Engineer: The target is an SKP1-like protein from Pentapetalae, possibly just one domain of it, and the binder is a 63-residue minibinder.

Target sequence: MSTKIIELKSNDGETFKVEEKVAIQSQTIAHMVEDDCANSEIPLPNVTGKILSLVIEYCKKHNVDEANPISAEELKKWDEKFLEIDQPTLFELILGANYLNIKSLLDLTCQTVADMITGKTLDEIRAHFNIENDFTPEEEEEIRRENQWAFE

Starting binder: MLKKKIKKLKKKAEHLGINVEELYDIFDKIEKLVKKGKFDEADNLIEAYEHLFNTIEQKLKKQ

Computed backbone of the complex, before any changes:
């Protein structure tokens, strides 16, 4: 099997060249490859370059083959170190893992947040994860009123 | 579709003891995406938070 390189483009314009074997750990990307959409750059409109780089790093480490064997214990320690990241980034990684359909990463990141919660109140968790608001106060109020139908 | 998913997510948050004020930030982001017509992004957010809340619930059941 020849090594094929897939080019990925984040929503903020960063490009990444990744081996196909690494990239298809994402079921989303695997489907695009199967549909012959990988002839050029694959645009990923819902993930930033920052998050995509983390996803690629995870997928490279978890690409288990004869050329790079790793024990389950070593991989677990690597995963723990890999997720020593700030919490806003961790939440973005959850979203990226879900978007790209990488179940192992989604499970890992969600478990990491769940472990943090066992020792913290919900208020501490909310403040700690500092969810940003990119609308003005007037836009937020208008959007909230106008979109209440979506919640009922 | 999205309305049912959002309602299910709200019920899960309530079951886990997350009060309404603290939910506004999460649901405000979903509402902004829906208003912009970014339904796929909103759906991704809902699915990701559903997975997270389910993970939290499972951990709490083990305690």
């Amino acid at each position: 099997m020849s090594t094929k390189i897939i080019e990925l483009k984040s929503n903020d314009g960063e490009t990444f060249k990744v081996e196909e074997k690494v990239a298809i750990q994402s079921q989303t990307i695997a489907h695009m490859v199967e549909d012959d959409c990988a002839n050029s750059e694959i645009p990923l409109p819902n993930v930033t370059g920052k998050i995509l780089s983390l996803v690629i790093e995870y997928c490279k480490k978890h690409n288990v083959d004869e050329a790079n064997p790793i024990s389950a214990e070593e991989l677990k320690k690597w995963d723990e170190k890999f997720l020593e990241i700030d919490q806003p980034t961790l939440f973005e990684l959850i979203l990226g893992a879900n978007y790209l359909n990488i179940k192992s990463l989604l499970d890992l990141t969600c478990q990491t947040v769940a472990d943090m919660i066992t020792g913290k109140t919900l208020d501490e968790i909310r403040a700690h994860f500092n969810i940003e608001n990119d609308f003005t106060p007037e836009e937020e109020e208008e959007i909230r009123r106008e979109n209440q139908w979506a919640f009922e | 579709m999205l309305k049912k998913k959002i309602k299910k997510l709200k019920k899960k948050a309530e079951h886990l003891g997350i009060n309404v004020e603290e939910l506004y930030d999460i649901f405000d982001k979903i509402e902004k995406l829906v208003k912009k017509g970014k339904f796929d992004e909103a759906d991704n957010l809902i699915e990701a938070y559903e997975h997270l809340f389910n993970t939290i619930e499972q951990k709490l059941k083990k305690q």

What is the site like?

Analyst: It is a largely helical surface, where hydrophobic target residues such as F91, L95 and V113 lie beside polar N98, D107 and D115. The binder starts out meeting it with helix 3. Nothing here is measured in a lab: the structures are computed, and each effect is judged by how a prediction model rates the interface. Each design is compared with the parent sequence, the best so far, and its swaps are kept only if it comes out ahead.

Engineer: What do E21L, L45R and A48L do to the binder?

Analyst: That design comes out far behind in the prediction, with no reliable placement on the target. Binder L45 rests on target L95, and A48 on L95 and N98, while E21 has no stable contact. A charge beside L95 or extra bulk at 48 could be responsible, but the swaps aren't separated.

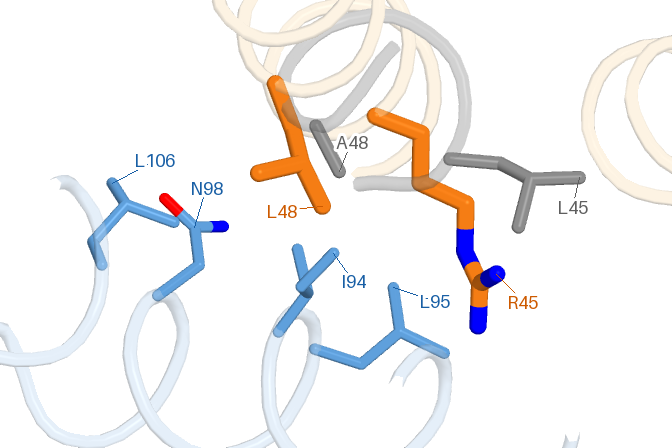
Binder swaps A48L and L45R near target I94, L95, N98 and L106, with old side chains gray, new ones orange and target residues blue. In every panel, a dashed line is a polar contact in that particular model; some don't hold up in repeat predictions, and the text doesn't count them.

Engineer: How about N19D in a loop, with I26V and K32I in helix 2?

Analyst: It outperforms in silico and becomes the parent sequence. The binder shifts, yet none of these positions holds a steady contact before or after, so the contacts don't explain the gain.

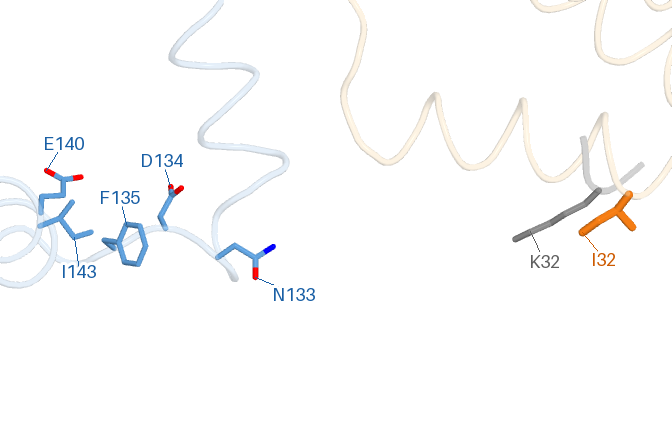
Binder swap K32I, shown with target N133, D134, F135, E140 and I143.

Engineer: And I56S, in helix 3?

Analyst: This one comes out behind in the prediction. Isoleucine packs against target A114, whereas serine only grazes A114 and I117, and the binder moves. A small polar side chain probably covers this nonpolar patch less well.

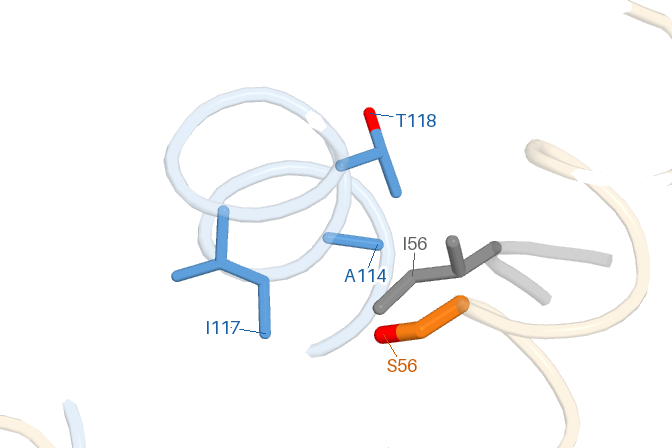
Binder swap I56S beside target A114, I117 and T118.

Engineer: What happens with F53L, in the same helix?

Analyst: It comes out ahead in the prediction, so L53 joins the parent sequence. Neither side chain steadily touches the target, but the binder repositions: its V20 now meets target I117, and its V26 and L45 meet F91. The smaller residue may let the helices settle differently, an indirect way to improve an interface.

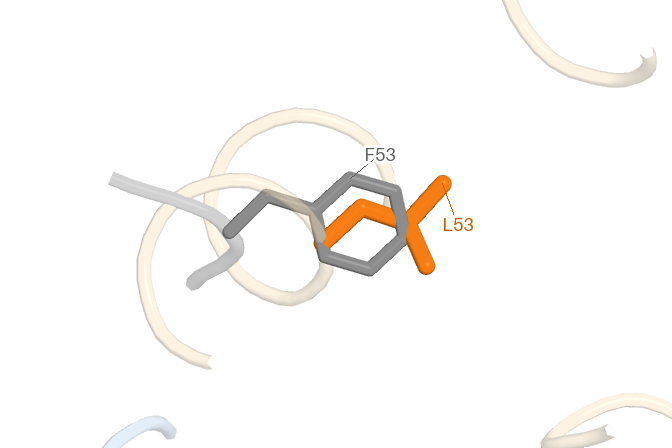
Binder swap F53L, with no target residue near enough to draw.

Engineer: What about N44D, L45Y and L52N together?

Analyst: The design underperforms badly in silico, and no dependable binding mode emerges. In the parent sequence, N44 hydrogen-bonds to target N98 and the backbone of L95 and Y99. L45 lies against F91 and L95, and L52 against C110 and V113. Aspartate lacks asparagine's side-chain hydrogen-bond donor, tyrosine adds bulk, and asparagine at 52 puts a polar group on a hydrophobic surface. Any of these might hurt.

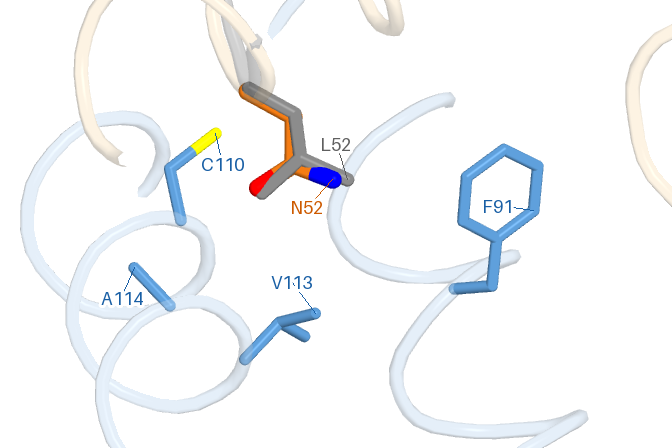
Binder swap L52N overlaid on the parent pose, near target F91, C110, V113 and A114.

Engineer: How does L23N fare, in helix 2?

Analyst: It comes out level in the prediction, so the parent sequence stays. Leucine's contact with target I117 disappears, as does that of binder E41 with target N46. Neither seems essential in this design.

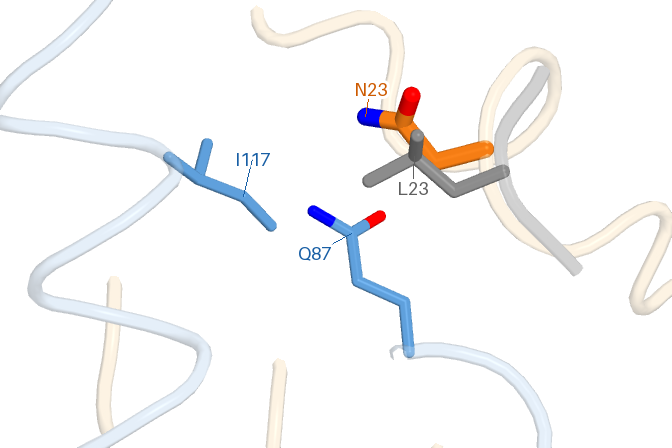
Binder swap L23N with target Q87 and I117.

Engineer: And L52R by itself?

Analyst: It falls far behind in the prediction, leaving no credible complex. Leucine sits on target C110 and V113, where a long, charged arginine would probably be hard to bury. This position alone can undo the modelled interface.

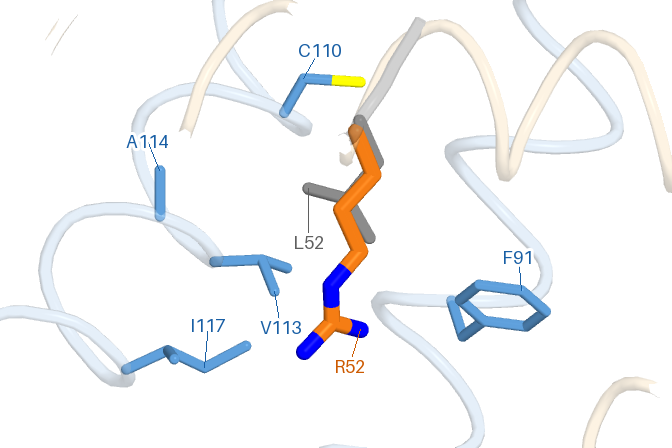
Binder swap L52R overlaid on the parent pose, among target F91, C110, V113, A114 and I117.

Engineer: What does Y24I do in helix 2?

Analyst: It underperforms in silico. The tyrosine lies against target Q87 and F91, and isoleucine keeps neither contact. As the binder shifts, its I18 and V20 leave I117 and its L45 leaves F91. The large ring appears to support this particular pose.

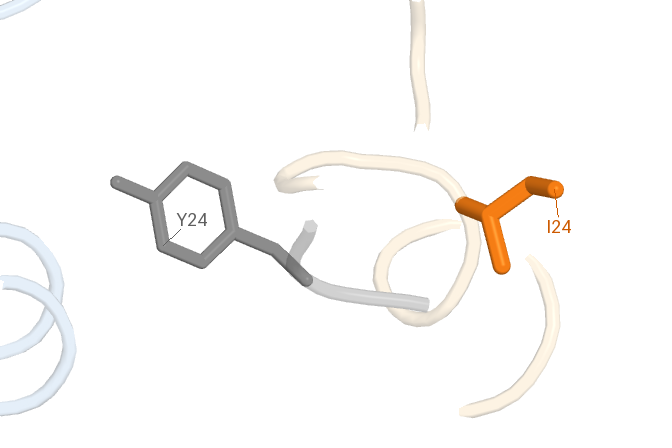
Binder swap Y24I, with the old binder overlaid on the new pose and no target residue within drawing range.

Engineer: Suppose L52V, I56S and Q63E go in together?

Analyst: They come out behind in the prediction by a wide margin. Valine still meets target C110 and V113, but S56 only brushes A114, I117 and T118, and the last residue loses a faint touch on L122. In the shifted pose, binder T55 gains A114 while Y24 loses Q87. I56S already hurts alone, and shortening residue 52 may add to that, though its share is unknown.

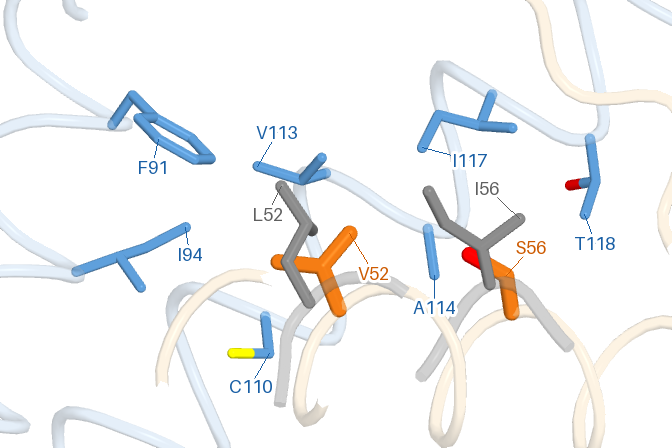
Binder swaps L52V and I56S facing target F91, C110, V113, A114 and I117.

Engineer: What comes of L23G, K29S and H51I?

Analyst: In silico the design underperforms heavily, with no trustworthy pose. Binder H51 packs against target L106 and C110 and hydrogen-bonds to D107, a bond isoleucine's side chain cannot make. L23 contacts I117, and K29 skims F91. Losing the histidine's bond is a plausible cause, but so is glycine loosening helix 2.

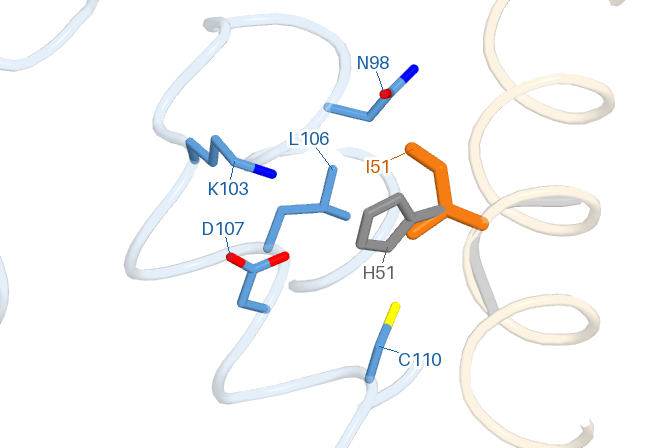
Binder swap H51I overlaid on the parent pose, near target L106, D107 and C110.

Engineer: How about V26T?

Analyst: The prediction puts it about even, and valine stays. Threonine has a similar shape with a hydroxyl replacing a methyl, and packing on target F91 fades to a light touch. That contact seems to matter little here.

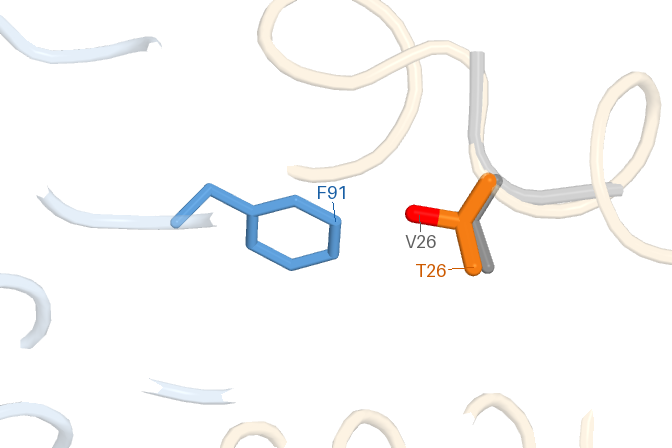
Binder swap V26T next to target F91.

Engineer: And E41H, in helix 3?

Analyst: That design comes out behind in the prediction. Glutamate rests against N46 in a target loop, histidine has no steady partner, and binder I18 also loses I117. Since L23N drops the N46 contact without penalty, that loss alone is an incomplete explanation.

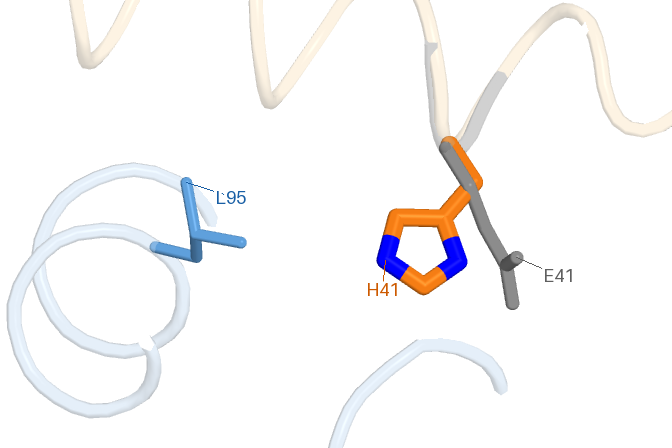
Binder swap E41H, shown with target L95.

Engineer: What do L23V, Y49M and K62N give?

Analyst: Together they outperform in silico, and all enter the parent sequence. Residue 23 moves from target I117 to F91, while 49 and 62 have no stable contact either way. The pose changes too: binder V20 reaches F91, and E22 hydrogen-bonds to Q87 and touches P88. Meanwhile I18 leaves I117, and Y24 leaves Q87 and F91. Helix 2 seems to find another way to cover this patch, though no single swap can be credited.

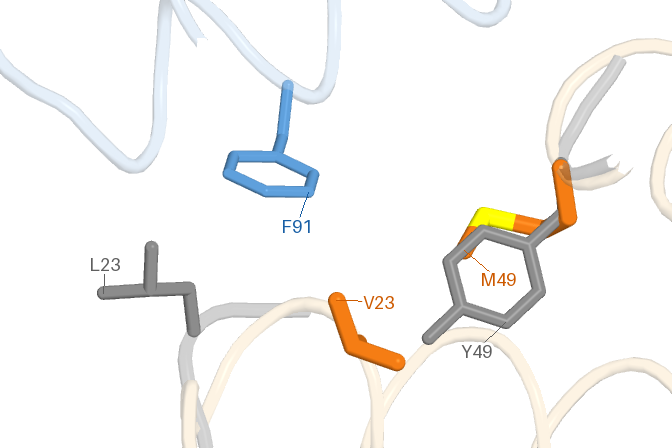
Binder swaps L23V and Y49M with target F91.

Engineer: What about V34I, D43E and L45A?

Analyst: This design comes out ahead in the prediction and takes over as the parent sequence. Positions 34 and 43 remain without steady contacts, and alanine only grazes target L95, where leucine packs. However, binder N44 regains hydrogen bonds to the backbone of L95 and Y99, and V26 settles on F91. A smaller neighbor may let N44 approach more closely, but L45A isn't tested alone.

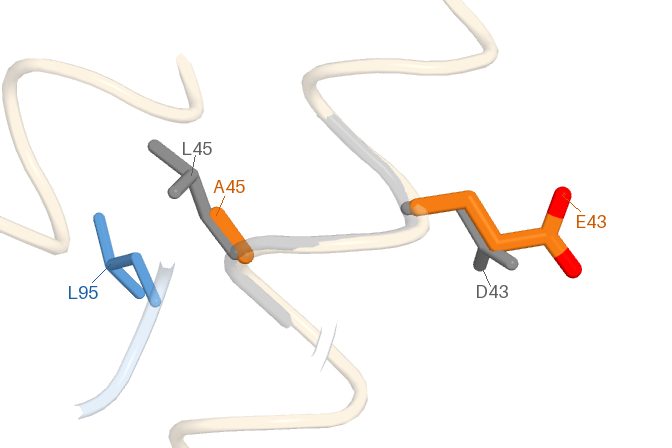
Binder swaps L45A and D43E with target L95.

Engineer: How do H15Y, E22Y and E41Q fare?

Analyst: They underperform in silico. Binder H15 in helix 1 touches target F151, and tyrosine extends that to I143 and N147. Y22 keeps the contacts with Q87 and F91, and Q41 keeps N46. The binder shifts, with its K4, K7 and K8 forming salt bridges to target E139, D134 and E142 respectively, while its K59 loses T118. Helix 1 may gain at the expense of helix 3, so added contacts need not mean stronger predicted binding.

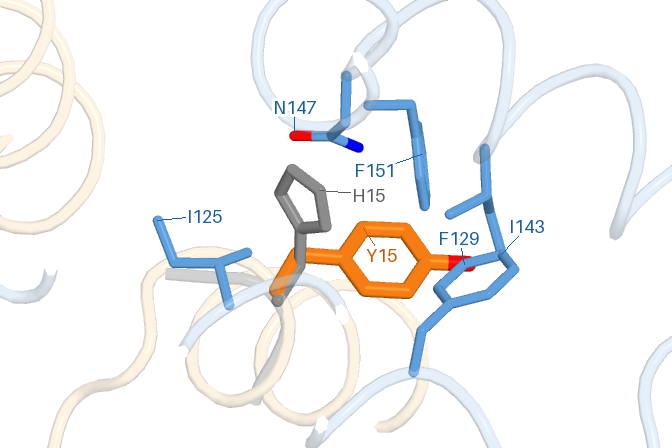
Binder swap H15Y among target I125, F129, I143, N147 and F151.

Engineer: And I6L, in helix 1?

Analyst: It ties with the parent sequence in the prediction and isn't kept. The side chains are similar, and neither has a lasting contact with the target.

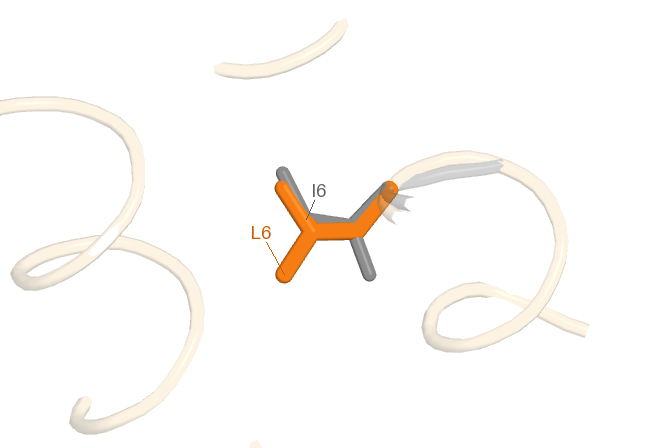
Binder swap I6L, with no target residue close enough to show.

Engineer: What happens with E41Q, M49S and L60N?

Analyst: The prediction leaves that design far behind. Q41 only skims target P45 and N46, residue 49 loses its slight touch on F91, and N60 barely reaches T118, which leucine packs against. The binder moves, its V20 leaving I117 and its E22 losing packing on Q87 and F91. Replacing hydrophobic residues with polar ones may weaken both the helix bundle and the interface, but the individual effects are unresolved.

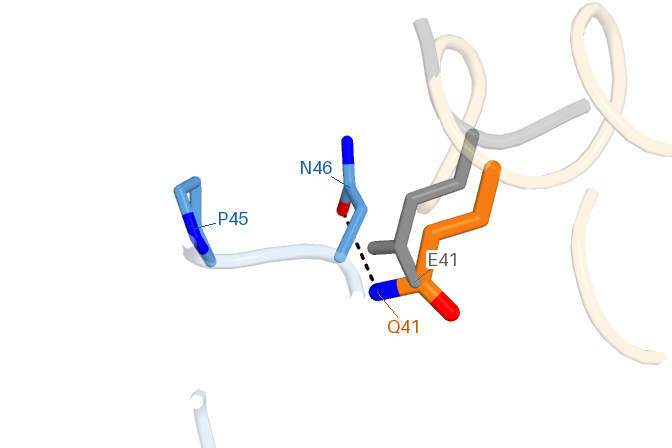
Binder swap E41Q beside target P45 and N46.

Engineer: What does L52E do?

Analyst: It underperforms severely in silico, and the binder has no convincing placement. Leucine now nestles among target F91, I94, C110 and V113, where burying a carboxylate would be costly. With arginine faring similarly, this pocket appears to reject either charge.

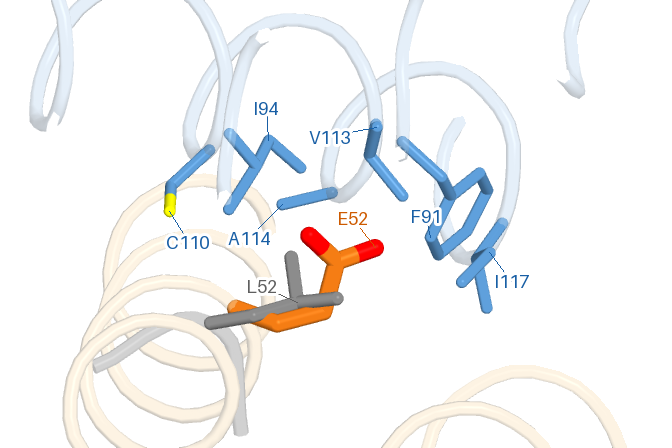
Binder swap L52E overlaid on the parent pose, among target F91, I94, C110 and V113.

Engineer: Which design is best overall?

Analyst: The one carrying N19D, L23V, I26V, K32I, V34I, D43E, L45A, Y49M, F53L and K62N. It comes out far ahead of the start in the prediction, with a confidently modelled interface.

Final binder: MLKKKIKKLKKKAEHLGIDVEEVYDVFDKIEILIKKGKFDEAENAIEAMEHLLNTIEQKLKNQ

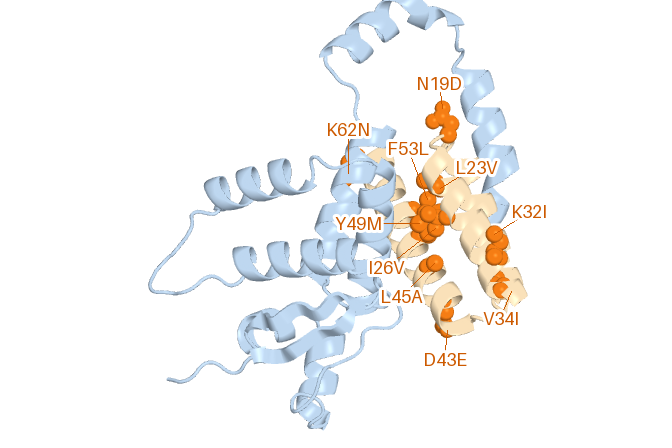
The final complex, with the target pale blue, the binder pale orange and side chains that differ from the start as orange spheres.

Engineer: So what does this target want from a binder?

Analyst: The predictions favor a hydrophobic center on helix 3, with leucine at 52 in the target's F91, I94, C110 and V113 pocket and isoleucine at 56 against A114. Single swaps support both. Around them, the best design keeps small A48 against L95 and L60 against T118. Its polar partners are N44 and E47 for target N98, H51 for D107 and K59 for D115, with N44 also bonding to the target backbone. These are supported by contacts or combined swaps, so their individual importance is less certain.

Beside that helix, binder V23 and V26 cover target F91, I18 and V20 cover I117, and E22 hydrogen-bonds to Q87, though 23 and 26 each tolerate a polar swap in an earlier parent sequence. Leucine is favored over phenylalanine at 53, apparently through its effect on the pose.

The predictions disfavor charge at 52, serine at 56, histidine at 41 and, while its ring lies on Q87 and F91, isoleucine in place of Y24. Bulky residues at 45 appear only in combinations that fall far behind, so alanine is the better-supported choice there.